# A nanobody against a RelE/ParE family toxin

The target is a RelE/ParE family toxin of a type II toxin-antitoxin system, from Bacteroidota.

Target sequence: MEKVVKKVIYSSKFFNDLQTIYLYGYEALGSTIADIFQEKILHLTYGLSYQSYLYPECRHLATKTQIYRNIILDDYLIIYRIKSTKIKVLRVLHGSRKIKTIKAVKKIKTK

Starting nanobody, numbered sequentially along the chain: EVQLVESGGGLVQAGGSLRLSCVASGITISGVSMAWYRQPPGNERDWVATISKTLPIEADSVKGRFTVSRDNAKNTLYLQMNSLEPEDTATYYCWDFRHQIWGQGTLVTVSS

However believable they look, the structures and binding effects that follow are all computed, and none has been measured.

## Across the binder's three CDR loops

We begin with two replacements together, K53→S in CDR2 and R98→Y in CDR3, and the pair is predicted to diminish binding. Both remove a positive charge, one leaving a small hydroxyl side chain and the other an aromatic ring. Neither design settles into a reliable position on the target, so we have no contacts to compare. The starting sequence remains the parent, the design on which the next variant is built.

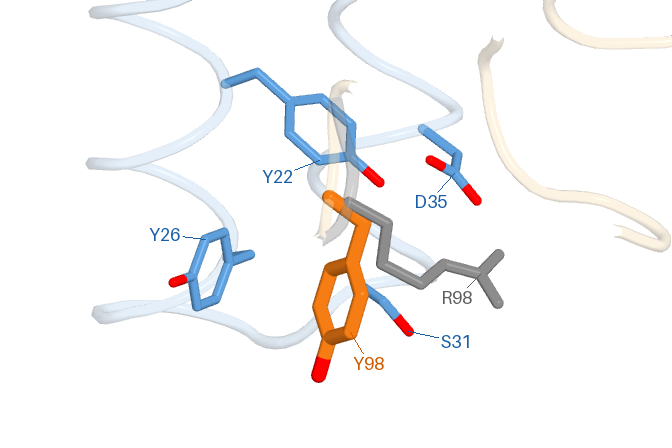
The binder's R98→Y near target residues Y22, Y26, S31 and D35, with the old side chain in gray, the new one in orange and the target in blue. Throughout, dashed lines are the polar contacts of just the one model drawn; some don't hold up in repeat predictions, and the text doesn't count them.

Next comes H99→R in CDR3, which is predicted to be harmless, though no help either. Arginine is longer than histidine and more consistently charged, but the binder's placement is uncertain with either one. We keep the parent.

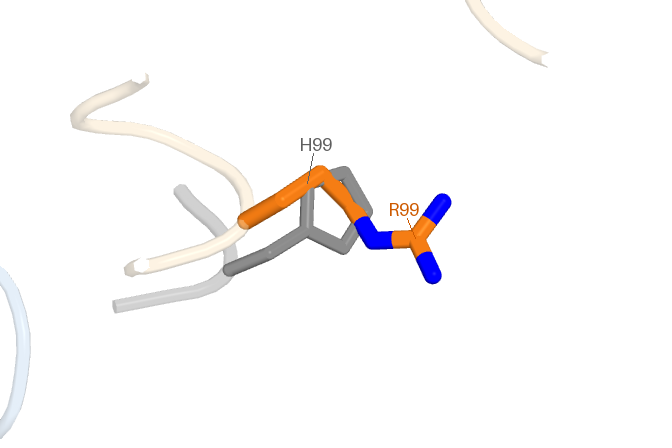
The binder's H99→R, with no target residue near enough to draw.

Now take T54→G in CDR2 with R98→K in CDR3. The predicted effect is negative. Glycine gives up a hydroxyl and loosens the backbone, while lysine keeps arginine's charge with fewer ways to donate hydrogen bonds. Without a dependable pose we cannot say which matters, and both are dropped.

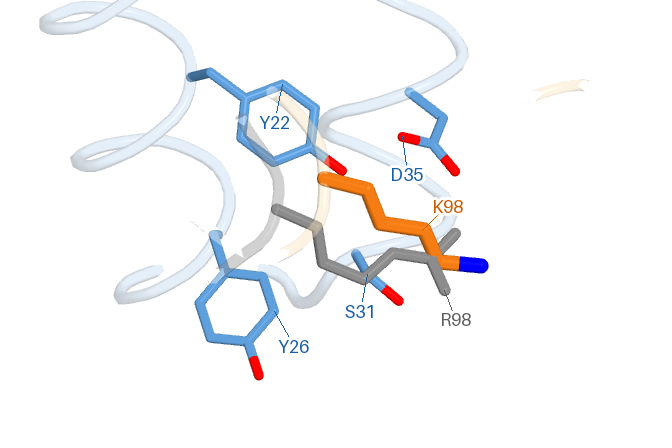
The binder's R98→K near target residues Y22, Y26, S31 and D35.

S30→K, in CDR1, leaves predicted binding about where it was. A short polar side chain becomes a long, positive one, yet the model still cannot place the binder with confidence. The parent stays.

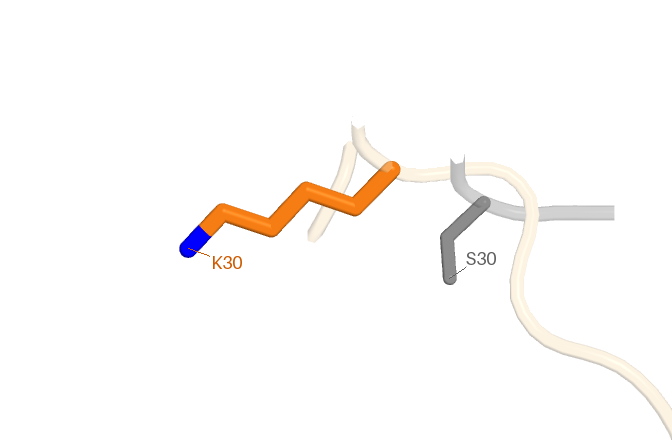
The binder's S30→K, with no target residue within drawing range.

Back in CDR3, F97→Y is predicted to be harmful. The only addition is a hydroxyl on the ring, which can be costly if it is buried without a partner. The poses are too uncertain to tell whether that happens here, and we keep phenylalanine.

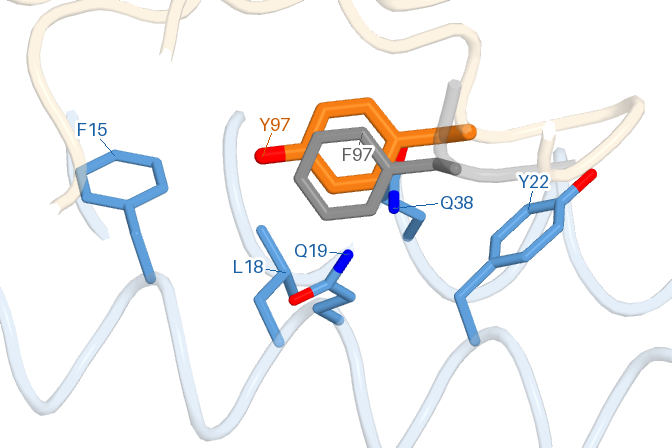
The binder's F97→Y with target residues F15, L18, Q19, Y22 and Q38.

Combining G31→L in CDR1 with T50→R in CDR2 is predicted to diminish binding. Both add bulk, and the first also takes away glycine's backbone freedom. There is still no trustworthy interface to explain the result, and neither is kept.

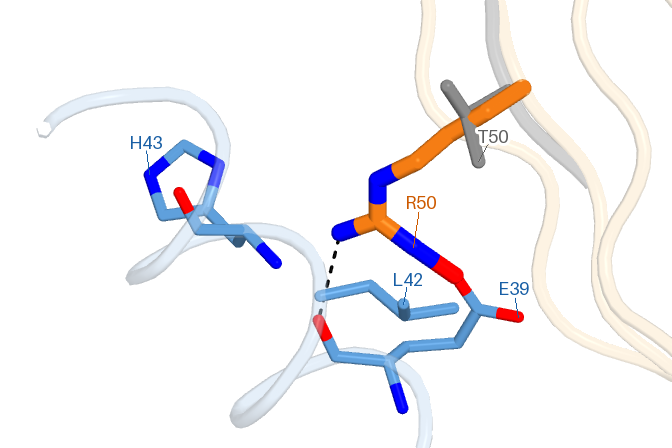
The binder's T50→R near target residues E39, L42 and H43, with the parent overlaid on the variant's pose.

For S33→K in CDR1 together with F97→Y in CDR3, the predicted effect is negative. The tyrosine is already unfavorable on its own, so we learn little about the lysine. The binder's position remains unresolved, and the parent is unchanged.

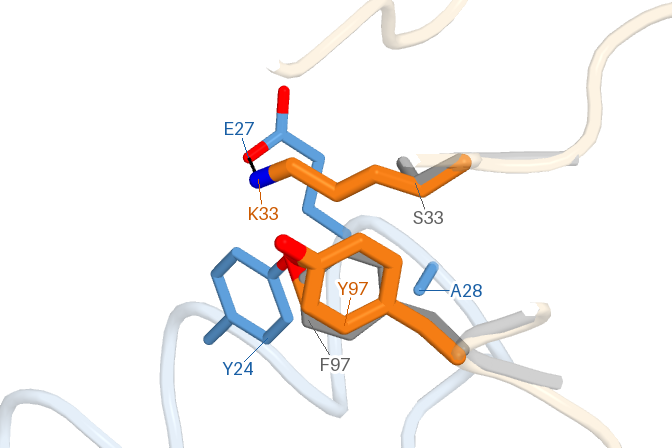
The binder's F97→Y and S33→K near target residues Y24, E27 and A28, with the parent overlaid on the variant's pose.

## CDR1 and CDR2

Now consider T28→S in CDR1 with K53→P in CDR2. Together they are predicted to boost binding, and we have a credible pose to look at. The binder's S28 makes no lasting contact with the target, and its P53 only grazes the target's E39.

So the new side chains offer little direct grip. Proline restricts the backbone and may hold CDR2 in a shape that suits the target, but the two replacements arrive together and we cannot give either the credit. This variant becomes the parent.

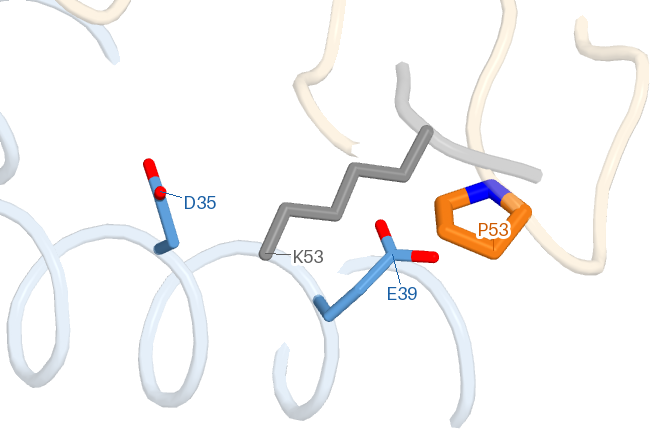
The binder's K53→P near target residues D35 and E39.

On this new parent we try S30→K in CDR1 again, and it is predicted to be helpful. Neither the serine nor the lysine touches the target consistently, so contacts do not explain the gain. Notice that the same replacement makes no real difference in the starting sequence: its value seems to depend on the rest of the binder. We carry K30 forward.

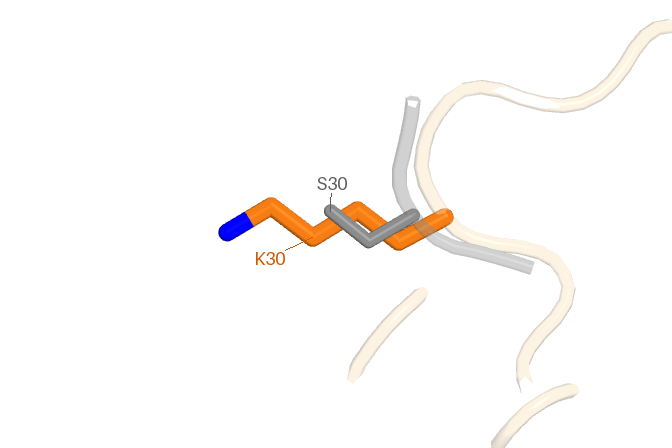
The binder's S30→K, with no target residue close enough to show.

The next variant pairs S33→R in CDR1 with I57→V in CDR2, and it is predicted to diminish binding sharply. In the parent, the binder's S33 hydrogen-bonds to the target's Q38, and its I57 rests against Y10 on a target strand. In the variant, the pose as a whole becomes unreliable. Arginine may be too large for a place where serine already reaches its partner, though this pair alone cannot separate that from the effect of valine. Both are discarded.

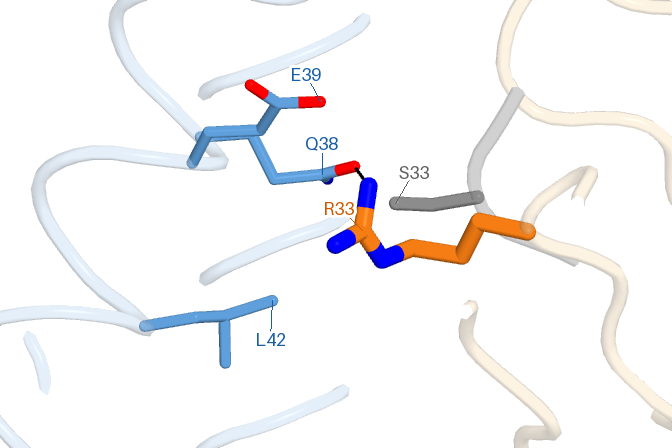
The binder's S33→R with target residues Q38, E39 and L42.

With S52→D alone, in CDR2, the predicted effect is strongly negative. The parent's serine forms a hydrogen bond with E39 on a target helix, and with aspartate there is no longer a convincing pose. A hydroxyl can donate a hydrogen bond to glutamate. Aspartate normally cannot, and it brings a like charge, so the likely explanation is that an attraction has turned into a repulsion. Serine stays.

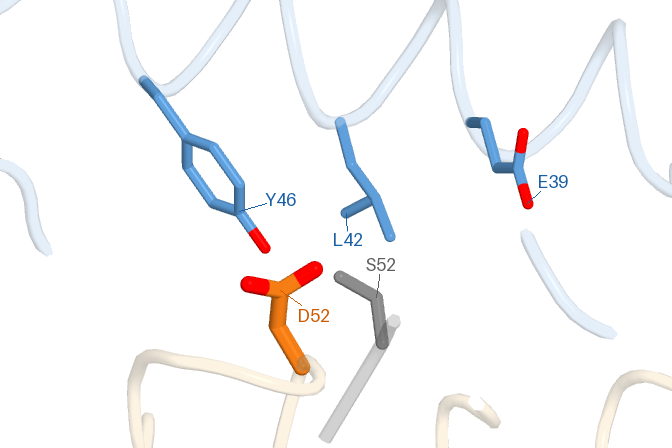
The binder's S52→D with target residues E39, L42 and Y46.

What about I57→V by itself, in CDR2? It is predicted to be harmful. Valine keeps isoleucine's contact with the target's Y10 and also touches the target's F15, but the binder's nearby L55 loses its packing against the target's L42. The shorter side chain may let the loop shift, gaining in one place at a cost in another.

We keep isoleucine. Since the loss here is milder than with S33→R included, that arginine probably adds damage of its own.

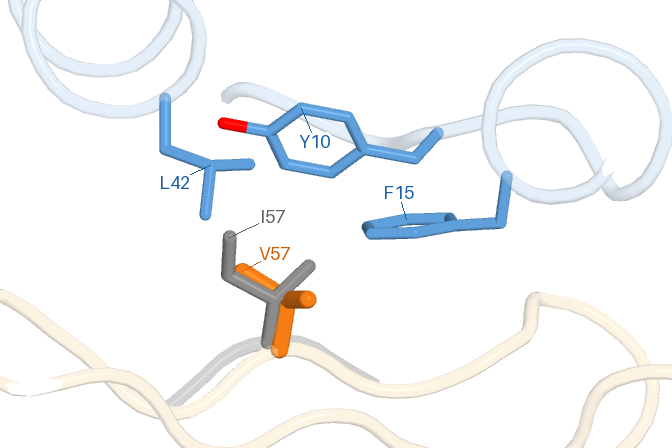
The binder's I57→V with target residues Y10, F15 and L42.

## CDR3 and CDR2

Turning to CDR3, R98→P is predicted to be very harmful. The parent's arginine lies against the target's S31 and forms a salt bridge with its D35. Proline has neither the reach nor the charge for that job, and it also constrains the loop. Any of these could explain why the variant has no well-defined pose, and R98 is retained.

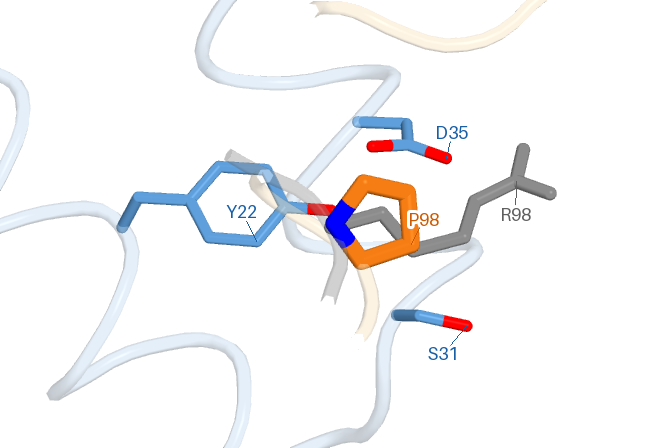
The binder's R98→P with target residues Y22, S31 and D35.

Putting T54→V in CDR2 together with R98→Y in CDR3 is predicted to diminish binding greatly. In the parent, the binder's T54 hydrogen-bonds to the target's E39, while its R98 meets the target's S31 and D35. Valine has much the same shape as threonine but lacks the hydroxyl, and tyrosine cannot make the salt bridge. The model no longer places the binder reliably. Both changes plausibly leave an acidic target residue less well partnered, but we cannot divide the loss between them. The parent stands.

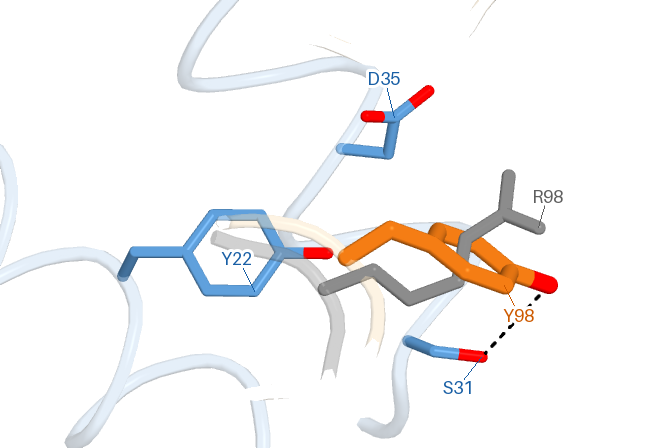
The binder's R98→Y with target residues Y22, S31 and D35.

Now we make P56→A in CDR2, which is predicted to boost binding substantially. Neither proline nor alanine has a steady contact with the target here. The new contact appears in another loop, where the binder's R98 now packs against the target's Y22.

Position 56 lies between the binder's L55 and I57, both of which touch the target. Releasing proline's constraint may let them settle better and the whole binder adjust, although that is only an inference. This variant becomes the parent.

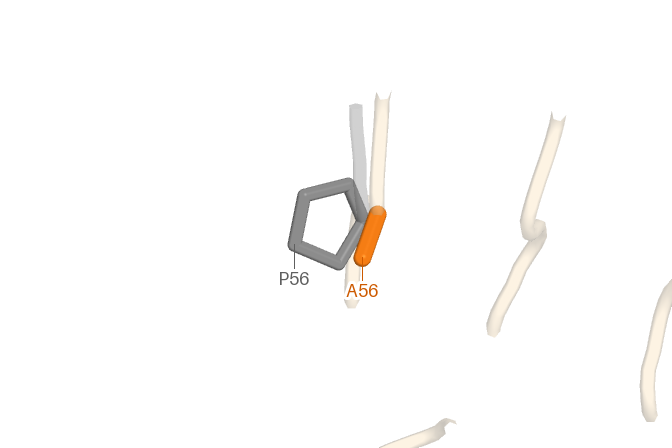
The binder's P56→A, with no target residue near enough to include.

Staying in CDR2, we combine P53→A with I57→V, and the predicted effect is negative. Where proline only brushes the target's E39, A53 makes a backbone hydrogen bond to it. V57 again touches the target's F15 as well as Y10. So a variant can gain contacts and still fare worse. Valine is unfavorable by itself on the previous parent, which means we cannot pin this loss on the alanine. Neither is carried forward.

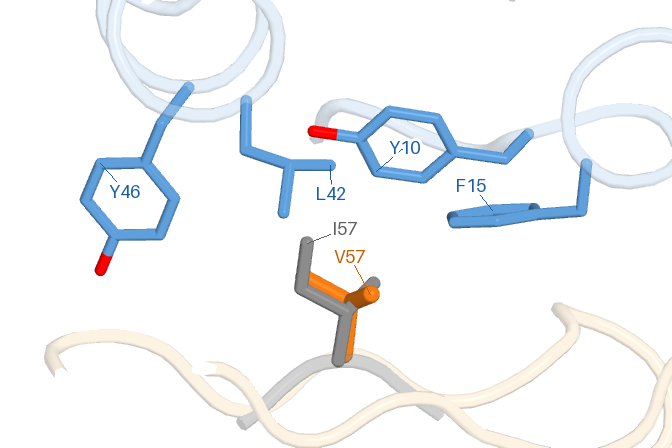
The binder's I57→V with target residues Y10, F15, L42 and Y46.

L55→E, also in CDR2, is predicted to be severely harmful. The parent's leucine nestles against L42, H43 and Y46 on a target helix, and with glutamate the pose is no longer dependable. This largely hydrophobic patch probably offers little to repay the cost of stripping water from a carboxylate. We keep leucine.

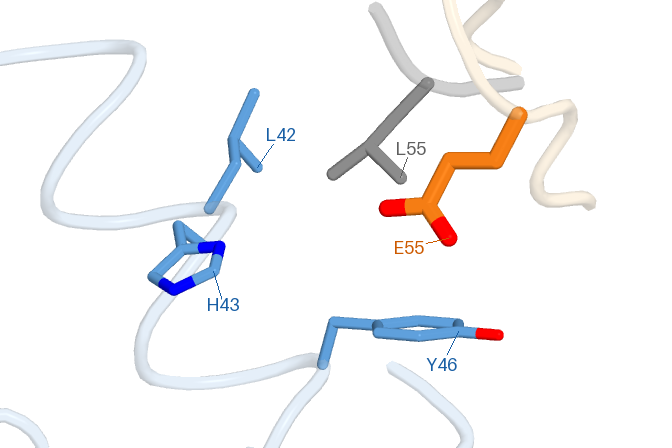
The binder's L55→E with target residues L42, H43 and Y46.

## The interface as a whole

The best design carries T28→S, S30→K, K53→P and P56→A. It is predicted to bind far better than the starting nanobody, and its modelled interface is moderately confident.

Final sequence: EVQLVESGGGLVQAGGSLRLSCVASGISIKGVSMAWYRQPPGNERDWVATISPTLAIEADSVKGRFTVSRDNAKNTLYLQMNSLEPEDTATYYCWDFRHQIWGQGTLVTVSS

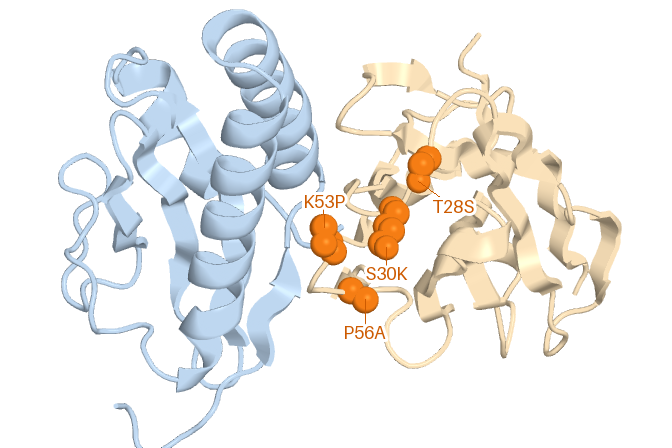
The whole final complex, with the target in pale blue, the binder in pale orange and the side chains that differ from the start as orange spheres.

So what does this target want? The predictions favor small hydroxyl side chains facing the polar part of one helix. The binder's S33 hydrogen-bonds to the target's Q38, its S52 to E39, and its T54 to E39 and H43. They also favor arginine at binder position 98, pairing with the target's D35 and lying against Y22 and S31.

Next to these polar contacts, they favor aliphatic packing, with the binder's L55 on the target's L42, H43 and Y46, and its I57 on the target's Y10. The binder's F97 meets the target's L18, Q19 and Q38, and is preferred to tyrosine, though that comparison comes from designs with uncertain poses.

Other modelled contacts are untested by replacement. In the binder's framework, W47 packs against the target's Y10, S12 and F15, and D60 forms salt bridges with the target's K7 and K86. The binder's Y37 and D46 hydrogen-bond to the target's Q19 and S12, respectively, and its W95 also rests on Q19.

On the binder, the predictions argue against acidic residues at 52 or 55, valine at 57, proline at 98 and, less directly, arginine at 33. They favor alanine over proline at 56, lysine at 30, and S28 and P53 as a pair. Those residues hardly touch the target, so the gains probably come from how the loops present the contacting side chains that the nanobody already has.